Biochemist: The target is a bacterial iron-only hydrogenase system regulator, with the sequence MDKENSRIAVIGIIIENREMAGRVNELLHQYSEFIIGRMGIPYEKKQVNIISVVLDAPSDVISALAGKMGRLPGVSSKAIYSRESSSEKTRGKEKGTEGDSQDGK

The starting nanobody, numbered sequentially along its chain, is EVQLVESGGGLVQPGGSLRLSCAASGRTISTYAMGWFRQAPGQEREFVALITSSGGATDYSDSAKGRFTISRDNAKNTVYLQMNSLKPEDTGVYFCAAYSRSLGKYSYWGQGTQVTVSS

Here is the predicted structure of the unmutated complex.
């Protein structure tokens, strides 16, 4: 049920192996349609890059991106999800086509 | 509006393969992330696979990983689900859906195609 709706999430990413920065940026680019904001700190004192990204995406997308980041050597990632309202689940029992005729441009 | 029509379902023995198609009309799907979902009788609809609008990333449920492949052909306005090593638990109605960024949900759904895996 909630897999069909988007969630707000923040993914924290710490890049200790700085050779992976390009791969991290590549992954973020592949999911760019779901990213609503990002911030990065190249912290030279400790030789790490710190990235925070905010997503508005289905939960399966958020978990997949976080998982792909975590599989990169020397990269840590963790997602924090927004709380979902339970009242929307009650109204969503008509599953099939809902007629979103005003898809945004 | 986007209209989605699934096809390619059928009856298949365990271990078999099927290729589902989702033909879109009304609008191009090139700007939509697209997903496949399935629903067995008496069960909630569950996520199977997703492909981003560019096709640069795909994601799968645990049950689909390694056996199913989602792909898209934007020139043909079509999304595919290649299903290999099918199991009886894959039985259900398979739906194609287009993700609406403005509403934050899958908003356009097909009517579904039946997949039955039985020995």
């Amino acid at each position: 049920m909630d897999k069909e709706n988007s969630r707000i999430a923040v993914i924290g990413i710490i890049i200790e192996n700085r050779e992976m920065a390009g791969r991290v940026n590549e992954l973020l680019h592949q999911y760019s349609e779901f990213i609503i904001g990002r911030m990065g700190i190249p912290y030279e004192k400790k030789q790490v890059n710190i990235i925070s990204v905010v997503l508005d995406a289905p939960s399966d997308v958020i978990s997949a991106l976080a998982g792909k980041m975590g599989r990169l050597p020397g990269v840590s990632s963790k997602a924090i999800y927004s709380r979902e309202s339970s009242s929307e689940k009650t109204r969503g029992k008509e599953k099939g086509t809902e007629g979103d005729s005003q898809d945004g441009k | 509006e986007v209209q989605l029509v699934e096809s390619g379902g059928g009856l298949v023995q365990p271990g078999g393969s099927l290729r589902l198609s989702c033909a879109a009309s009304g609008r191009t799907i090139s700007t939509y992330a697209m997903g496949w979902f399935r629903q067995a009788p008496g069960q909630e609809r569950e996520f199977v696979a997703l492909i981003t609008s560019s096709g640069g990333a795909t994601d799968y449920s645990d049950s689909a990983k390694g056996r199913f492949t989602i792909s898209r052909d934007n020139a043909k306005n079509t999304v595919y689900l290649q299903m290999n090593s099918l199991k009886p638990e894959d039985t259900g109605v398979y739906f194609c859906a287009a993700y609406s960024r403005s509403l934050g949900k899958y908003s356009y759904w097909g009517q579904g195609t039946q997949v039955t895996v039985s020995s």

Structural biologist: None of these binders has been made or tested, and all structures and binding effects are predictions.

Biochemist: The first step pairs S100H with Y108E in the binder's CDR3. What happens?

Structural biologist: Ser100 hydrogen-bonds to the target's Asp103, and Tyr108 grazes the target's Asp100 and Asp103. Predicted affinity is lower, with no reliable binding pose. A glutamate beside two aspartates might be repelled, but the histidine could also be responsible.

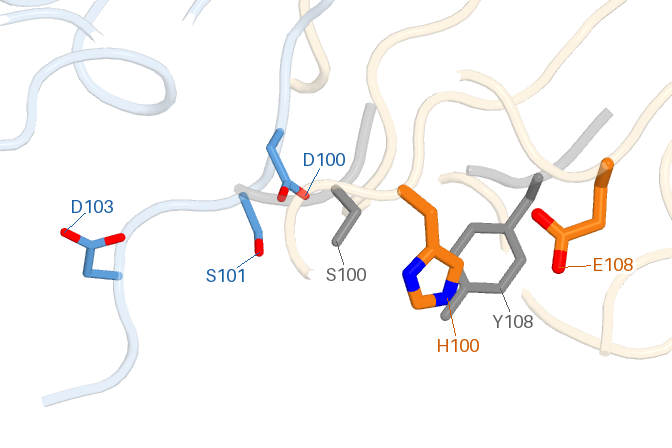
S100H and Y108E near the target's Asp100, Ser101 and Asp103, with old side chains gray, new ones orange and target residues blue. Dashes in these pictures mark polar contacts in a single prediction; a bond that most other predictions lack is treated as absent in the text.

Biochemist: What about R27K in CDR1 with T52P in CDR2?

Structural biologist: Arg27 has no stable contact, while Thr52 brushes the target's Gln30, Glu33 and Phe34. The calculation strongly disfavors the pair and cannot place the binder confidently. Proline may distort the loop beside the binder's Ser53, which hydrogen-bonds to Glu33, though its effect isn't isolated.

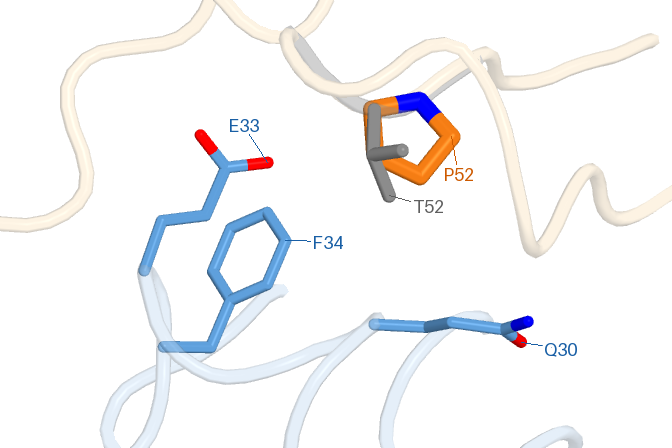
T52P, overlaid on the earlier pose, with the target's Gln30, Glu33 and Phe34.

Biochemist: And G104Y with K105N in CDR3?

Structural biologist: Gly104 hydrogen-bonds through its backbone to the target's Ser6, and Lys105 rests against the target's Asn5. Predicted affinity is much lower, and the pose is uncertain. Such a close backbone approach may leave little room for a side chain at 104, although losing the lysine could matter too.

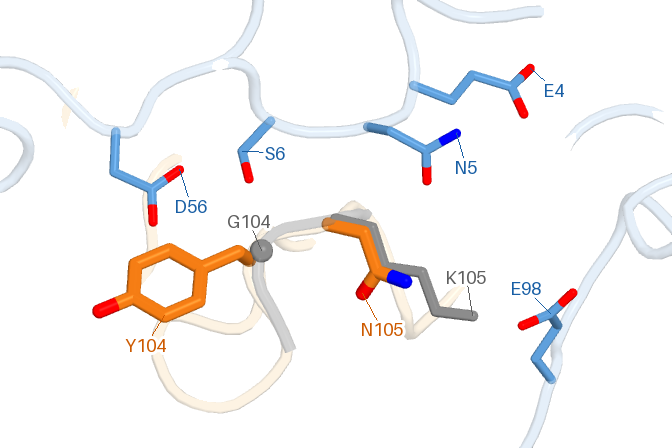
G104Y and K105N, overlaid on the earlier pose, with the target's Glu4, Asn5 and Ser6.

Biochemist: How does L103R fare in the same loop?

Structural biologist: The binder's Leu103 makes no lasting contact. Arginine is favored by the calculation, so L103R is carried forward. The pose shifts, and Arg103 lies against Glu94 in the target's C-terminal tail. A positive charge plausibly suits the acidic residues there better than leucine does, though no salt bridge appears.

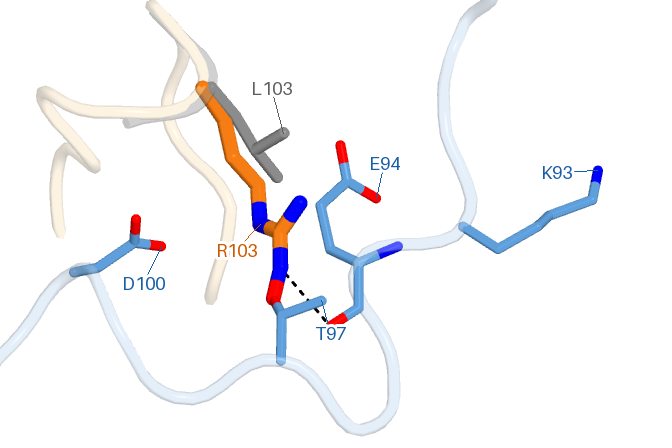
L103R, with the old binder overlaid on the new pose, near the target's Lys93, Glu94, Thr97 and Asp100.

Biochemist: What comes of T58A in CDR2 with S107E in CDR3?

Structural biologist: Thr58's backbone hydrogen-bonds to the target's Lys68, while Ser107 has no regular partner. Predicted affinity is higher, and both edits join the best design so far. Ala58 keeps the bond, which needs no threonine side chain, and Glu107 finds no partner either. The contacts don't explain the gain.

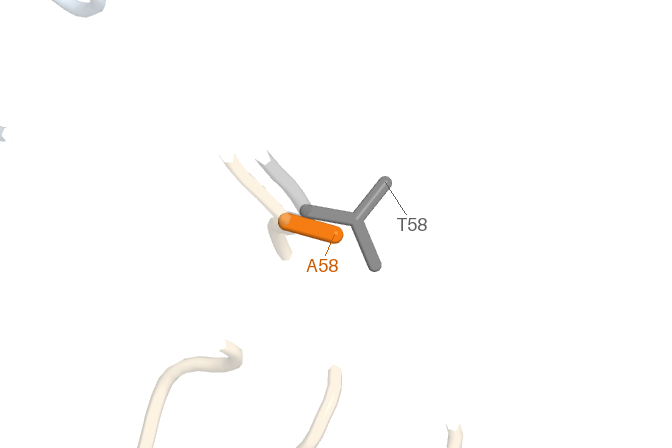
T58A, with no target residue close enough to be drawn.

Biochemist: Next is G56L with D59W, both in CDR2.

Structural biologist: Gly56's backbone now hydrogen-bonds to the target's Gln30. Asp59 hydrogen-bonds to the target's Tyr31, sits against that residue and Ala64, and forms a salt bridge with Lys68. This pair is heavily disfavored by the calculation, leaving no dependable pose. Tryptophan cannot make that salt bridge, and either larger side chain might crowd the target's helices.

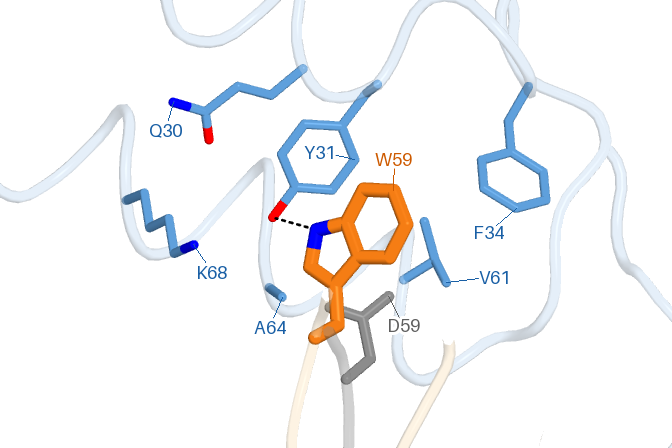
D59W among the target's Tyr31, Val61, Ala64 and Lys68.

Biochemist: What do A57W and A58D do in that loop?

Structural biologist: Ala57 nestles against the target's Gln30 and Tyr31, and Ala58 holds the backbone bond to Lys68. Predicted affinity ends up far lower, without a convincing pose. Tryptophan may be too big for alanine's place, but I can't separate that from the added charge at 58.

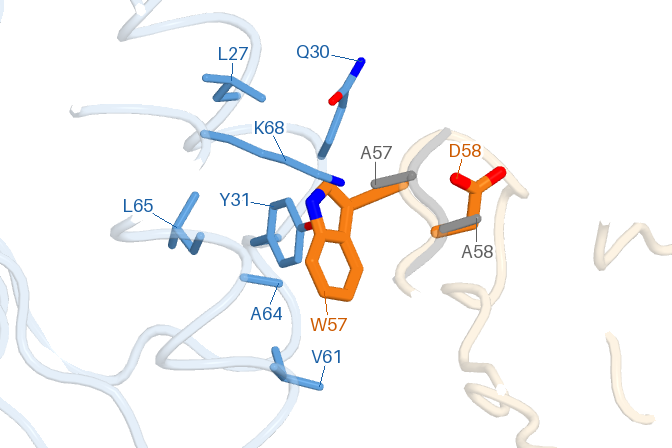
A57W and A58D, overlaid on the earlier pose, with the target's Gln30, Tyr31 and Lys68.

Biochemist: And T52I in CDR2 with Y106V in CDR3?

Structural biologist: Thr52 skims the target's Gln30, Tyr31, Glu33 and Phe34. Tyr106 shares a backbone hydrogen bond with the target's Glu4 and lies against Glu4 and Pro58. The calculation strongly disfavors the combination, and the binder's placement is unclear. Valine probably cannot cover the same surface, while isoleucine, like proline earlier, removes a hydroxyl that may support CDR2.

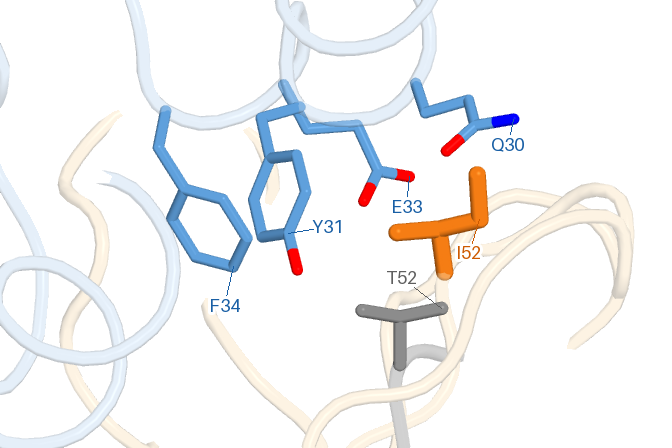
T52I beside the target's Gln30, Tyr31, Glu33 and Phe34.

Biochemist: How about Y99I alone, in CDR3?

Structural biologist: Tyr99 packs against the target's Phe34 and Pro58. With isoleucine, predicted affinity is much lower and no trustworthy pose emerges. Flat aromatic rings fit well against phenylalanine and proline, so this patch seems to need that shape as well as hydrophobicity.

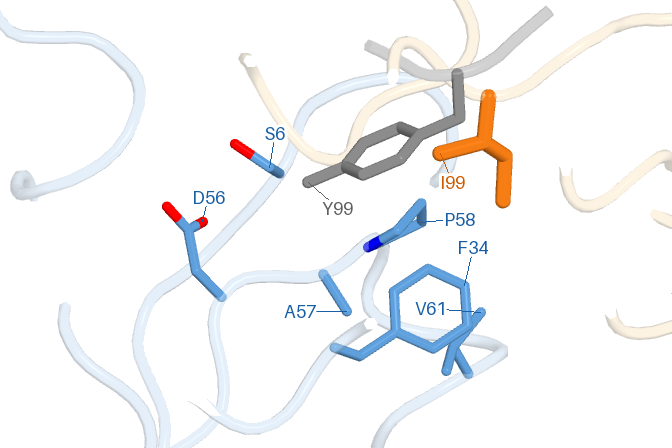
Y99I near the target's Ser6, Phe34, Pro58 and Val61.

Biochemist: Then D59Y, back in CDR2?

Structural biologist: Asp59 still touches the target's Tyr31 and Ala64, with its hydrogen bond to Tyr31 and salt bridge to Lys68. Tyrosine is sharply disfavored by the calculation, and the pose is unresolved. This edit stands alone and agrees with the tryptophan pairing, suggesting that the site needs a compact, negatively charged group.

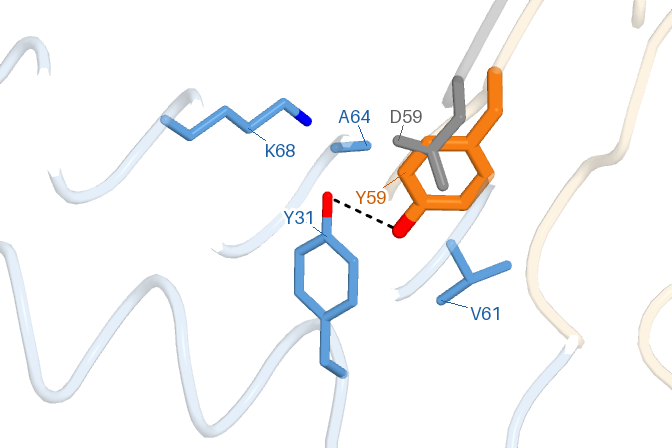
D59Y among the target's Tyr31, Val61, Ala64 and Lys68.

Biochemist: What happens with R103N and Y106F in CDR3?

Structural biologist: Arg103 now only grazes the target's Thr97, while Tyr106 keeps its backbone bond to Glu4 and its packing with Glu4 and Pro58. Far lower affinity is predicted, with no secure pose. The arginine's charge, the tyrosine's hydroxyl or both may matter, although no hydrogen bond from that hydroxyl is seen.

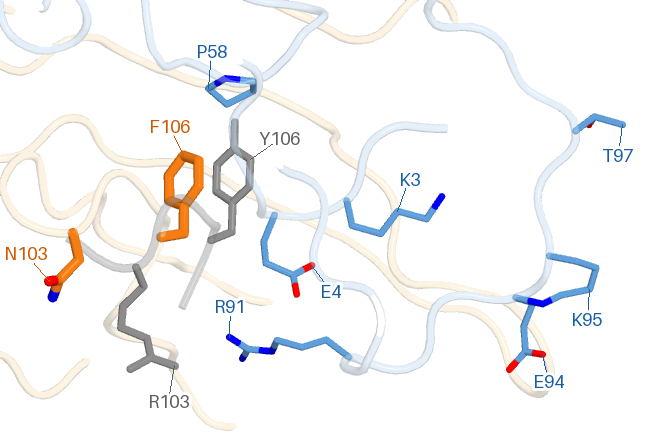
R103N and Y106F near the target's Glu4, Pro58, Glu94 and Thr97.

Biochemist: And Y32F in CDR1?

Structural biologist: At this point Tyr32 makes only glancing contact with the target's Glu33. Predicted affinity is essentially unchanged, so the best design so far keeps tyrosine. The binder's Phe32 has no persistent contact, the pose shifts, and Gly56 loses its bond to the target's Gln30. Apparently neither that bond nor the hydroxyl contributes much.

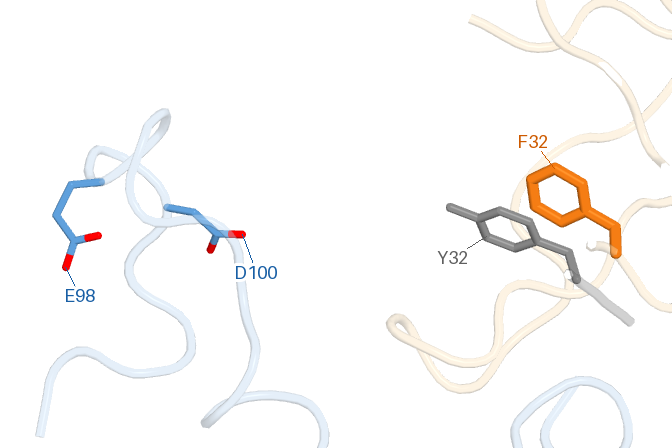
Y32F near the target's Glu98 and Asp100.

Biochemist: What about G56A in CDR2 with Y99F in CDR3?

Structural biologist: Gly56 has that backbone bond to the target's Gln30, and Tyr99 sits against Phe34 and Pro58. The calculation strongly favors the pair, and both edits are kept. Ala56 now packs against Gln30, while Phe99 retains the ring's contacts and adds the target's Ser6. The pose shifts, and the binder's Phe37 leaves the target's Glu4.

A methyl may fit at 56 where leucine perhaps did not, and a ring without a hydroxyl may better suit the largely nonpolar patch facing 99. Neither edit can take the credit alone.

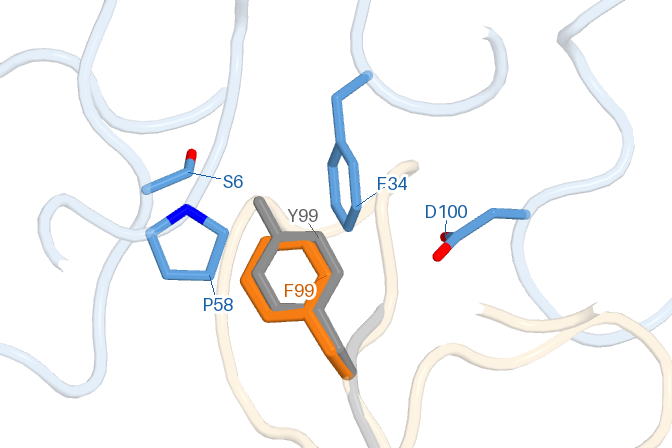
Y99F, with the old binder overlaid on the new pose, near the target's Ser6, Phe34 and Pro58.

Biochemist: How do R103S and G104S fare in CDR3?

Structural biologist: Arg103 has no consistent contact by now, and Gly104 still bonds to the target's Ser6. Predicted affinity is much lower. The pose shifts, yet Ser104 keeps the backbone bonds and Ser103 gains no partner, so the contacts leave the loss unexplained. Glycine's flexibility or arginine's longer-range attraction may be what is missing.

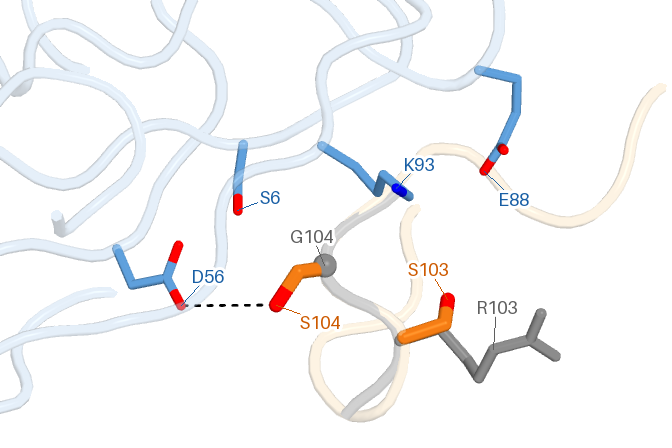
R103S and G104S near the target's Ser6, Asp56, Glu88 and Lys93.

Biochemist: And F99R in that loop?

Structural biologist: The binder's Phe99 contacts the target's Ser6, Phe34 and Pro58. Arginine is strongly disfavored by the calculation. It forms a salt bridge with the target's Glu4 and still touches Phe34, but gives up Ser6 and Pro58.

As the pose shifts, the binder's Phe47 and Leu50 gain contacts with the target's Lys3 and Phe34, respectively. However, the binder's Ala58 loses its bond to Lys68, Asp59 leaves Ala64, and Lys105 leaves Asn5. The new salt bridge apparently cannot make up for losing the ring and unsettling the interface.

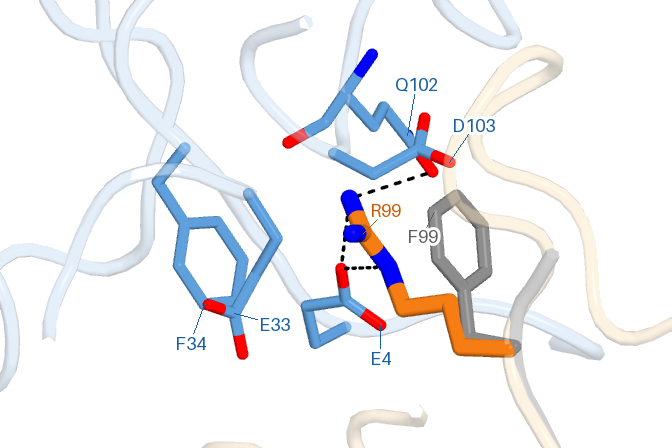
F99R, with the old binder overlaid on the new pose, near the target's Glu4, Glu33 and Phe34.

Biochemist: What of S100A with Y108T, also in CDR3?

Structural biologist: Neither Ser100 nor Tyr108 now has a stable contact with the target. Even so, predicted affinity is far lower, and the pose is unreliable. Direct contacts offer no explanation. The earlier loss at these same positions suggests that one or both help shape the loop.

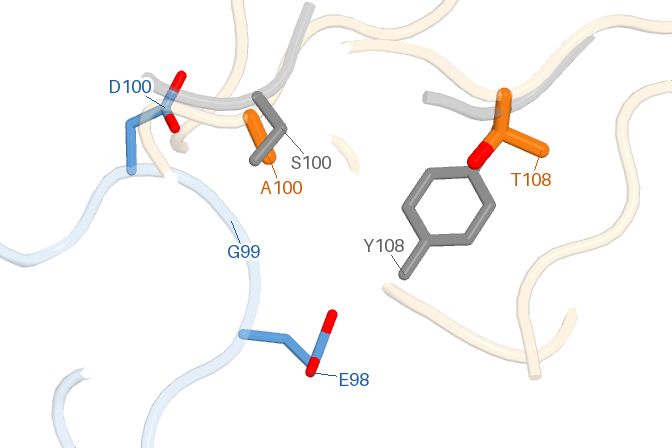
S100A and Y108T, overlaid on the earlier pose, near the target's Glu98, Gly99 and Asp100.

Biochemist: Which design comes out best overall?

Structural biologist: The one carrying G56A, T58A, Y99F, L103R and S107E. Its predicted affinity is much higher than the starting nanobody's, and its interface is modelled with confidence. Its sequence is EVQLVESGGGLVQPGGSLRLSCAASGRTISTYAMGWFRQAPGQEREFVALITSSGAAADYSDSAKGRFTISRDNAKNTVYLQMNSLKPEDTGVYFCAAFSRSRGKYEYWGQGTQVTVSS

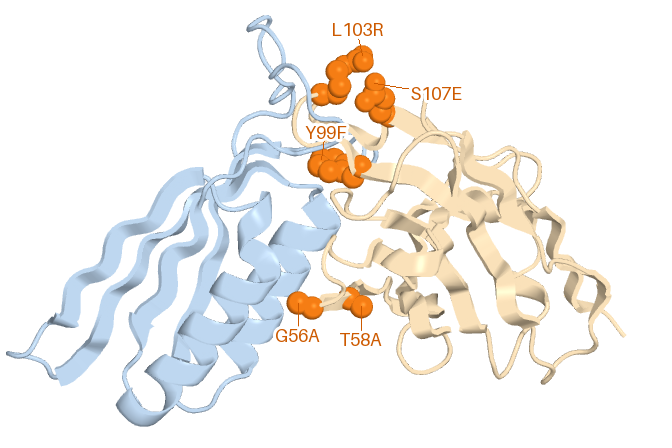
The final complex, with the target pale blue, the binder pale orange and side chains that differ from the start as orange spheres.

Biochemist: So what does this target want from a binder?

Structural biologist: The predictions favor an aromatic ring at binder position 99, against the target's Phe34 and Pro58, and aspartate at 59, engaging Tyr31 and Lys68. They favor small residues at 56 and 57 beside the target's Gln30 and Tyr31, and keeping Gly104 and Tyr106, whose backbones bond to the target's Ser6 and Glu4. The evidence for those four positions comes from paired edits. Arginine is favored at 103, despite its fleeting contacts.

Other binder residues support the modelled interface but were never varied. Ser53 and Arg101 hydrogen-bond to the target's Glu33, framework Arg45 and Trp109 meet Glu4, and Phe47 and Leu50 cover Asp60 and Val61.

The predictions argue against bulky aromatics at 59, isoleucine or arginine at 99, and probably large side chains at 56 and 57. They also suggest caution with the binder's Thr52, Ser100 and Tyr108, which may hold the loops in shape while hardly touching the target.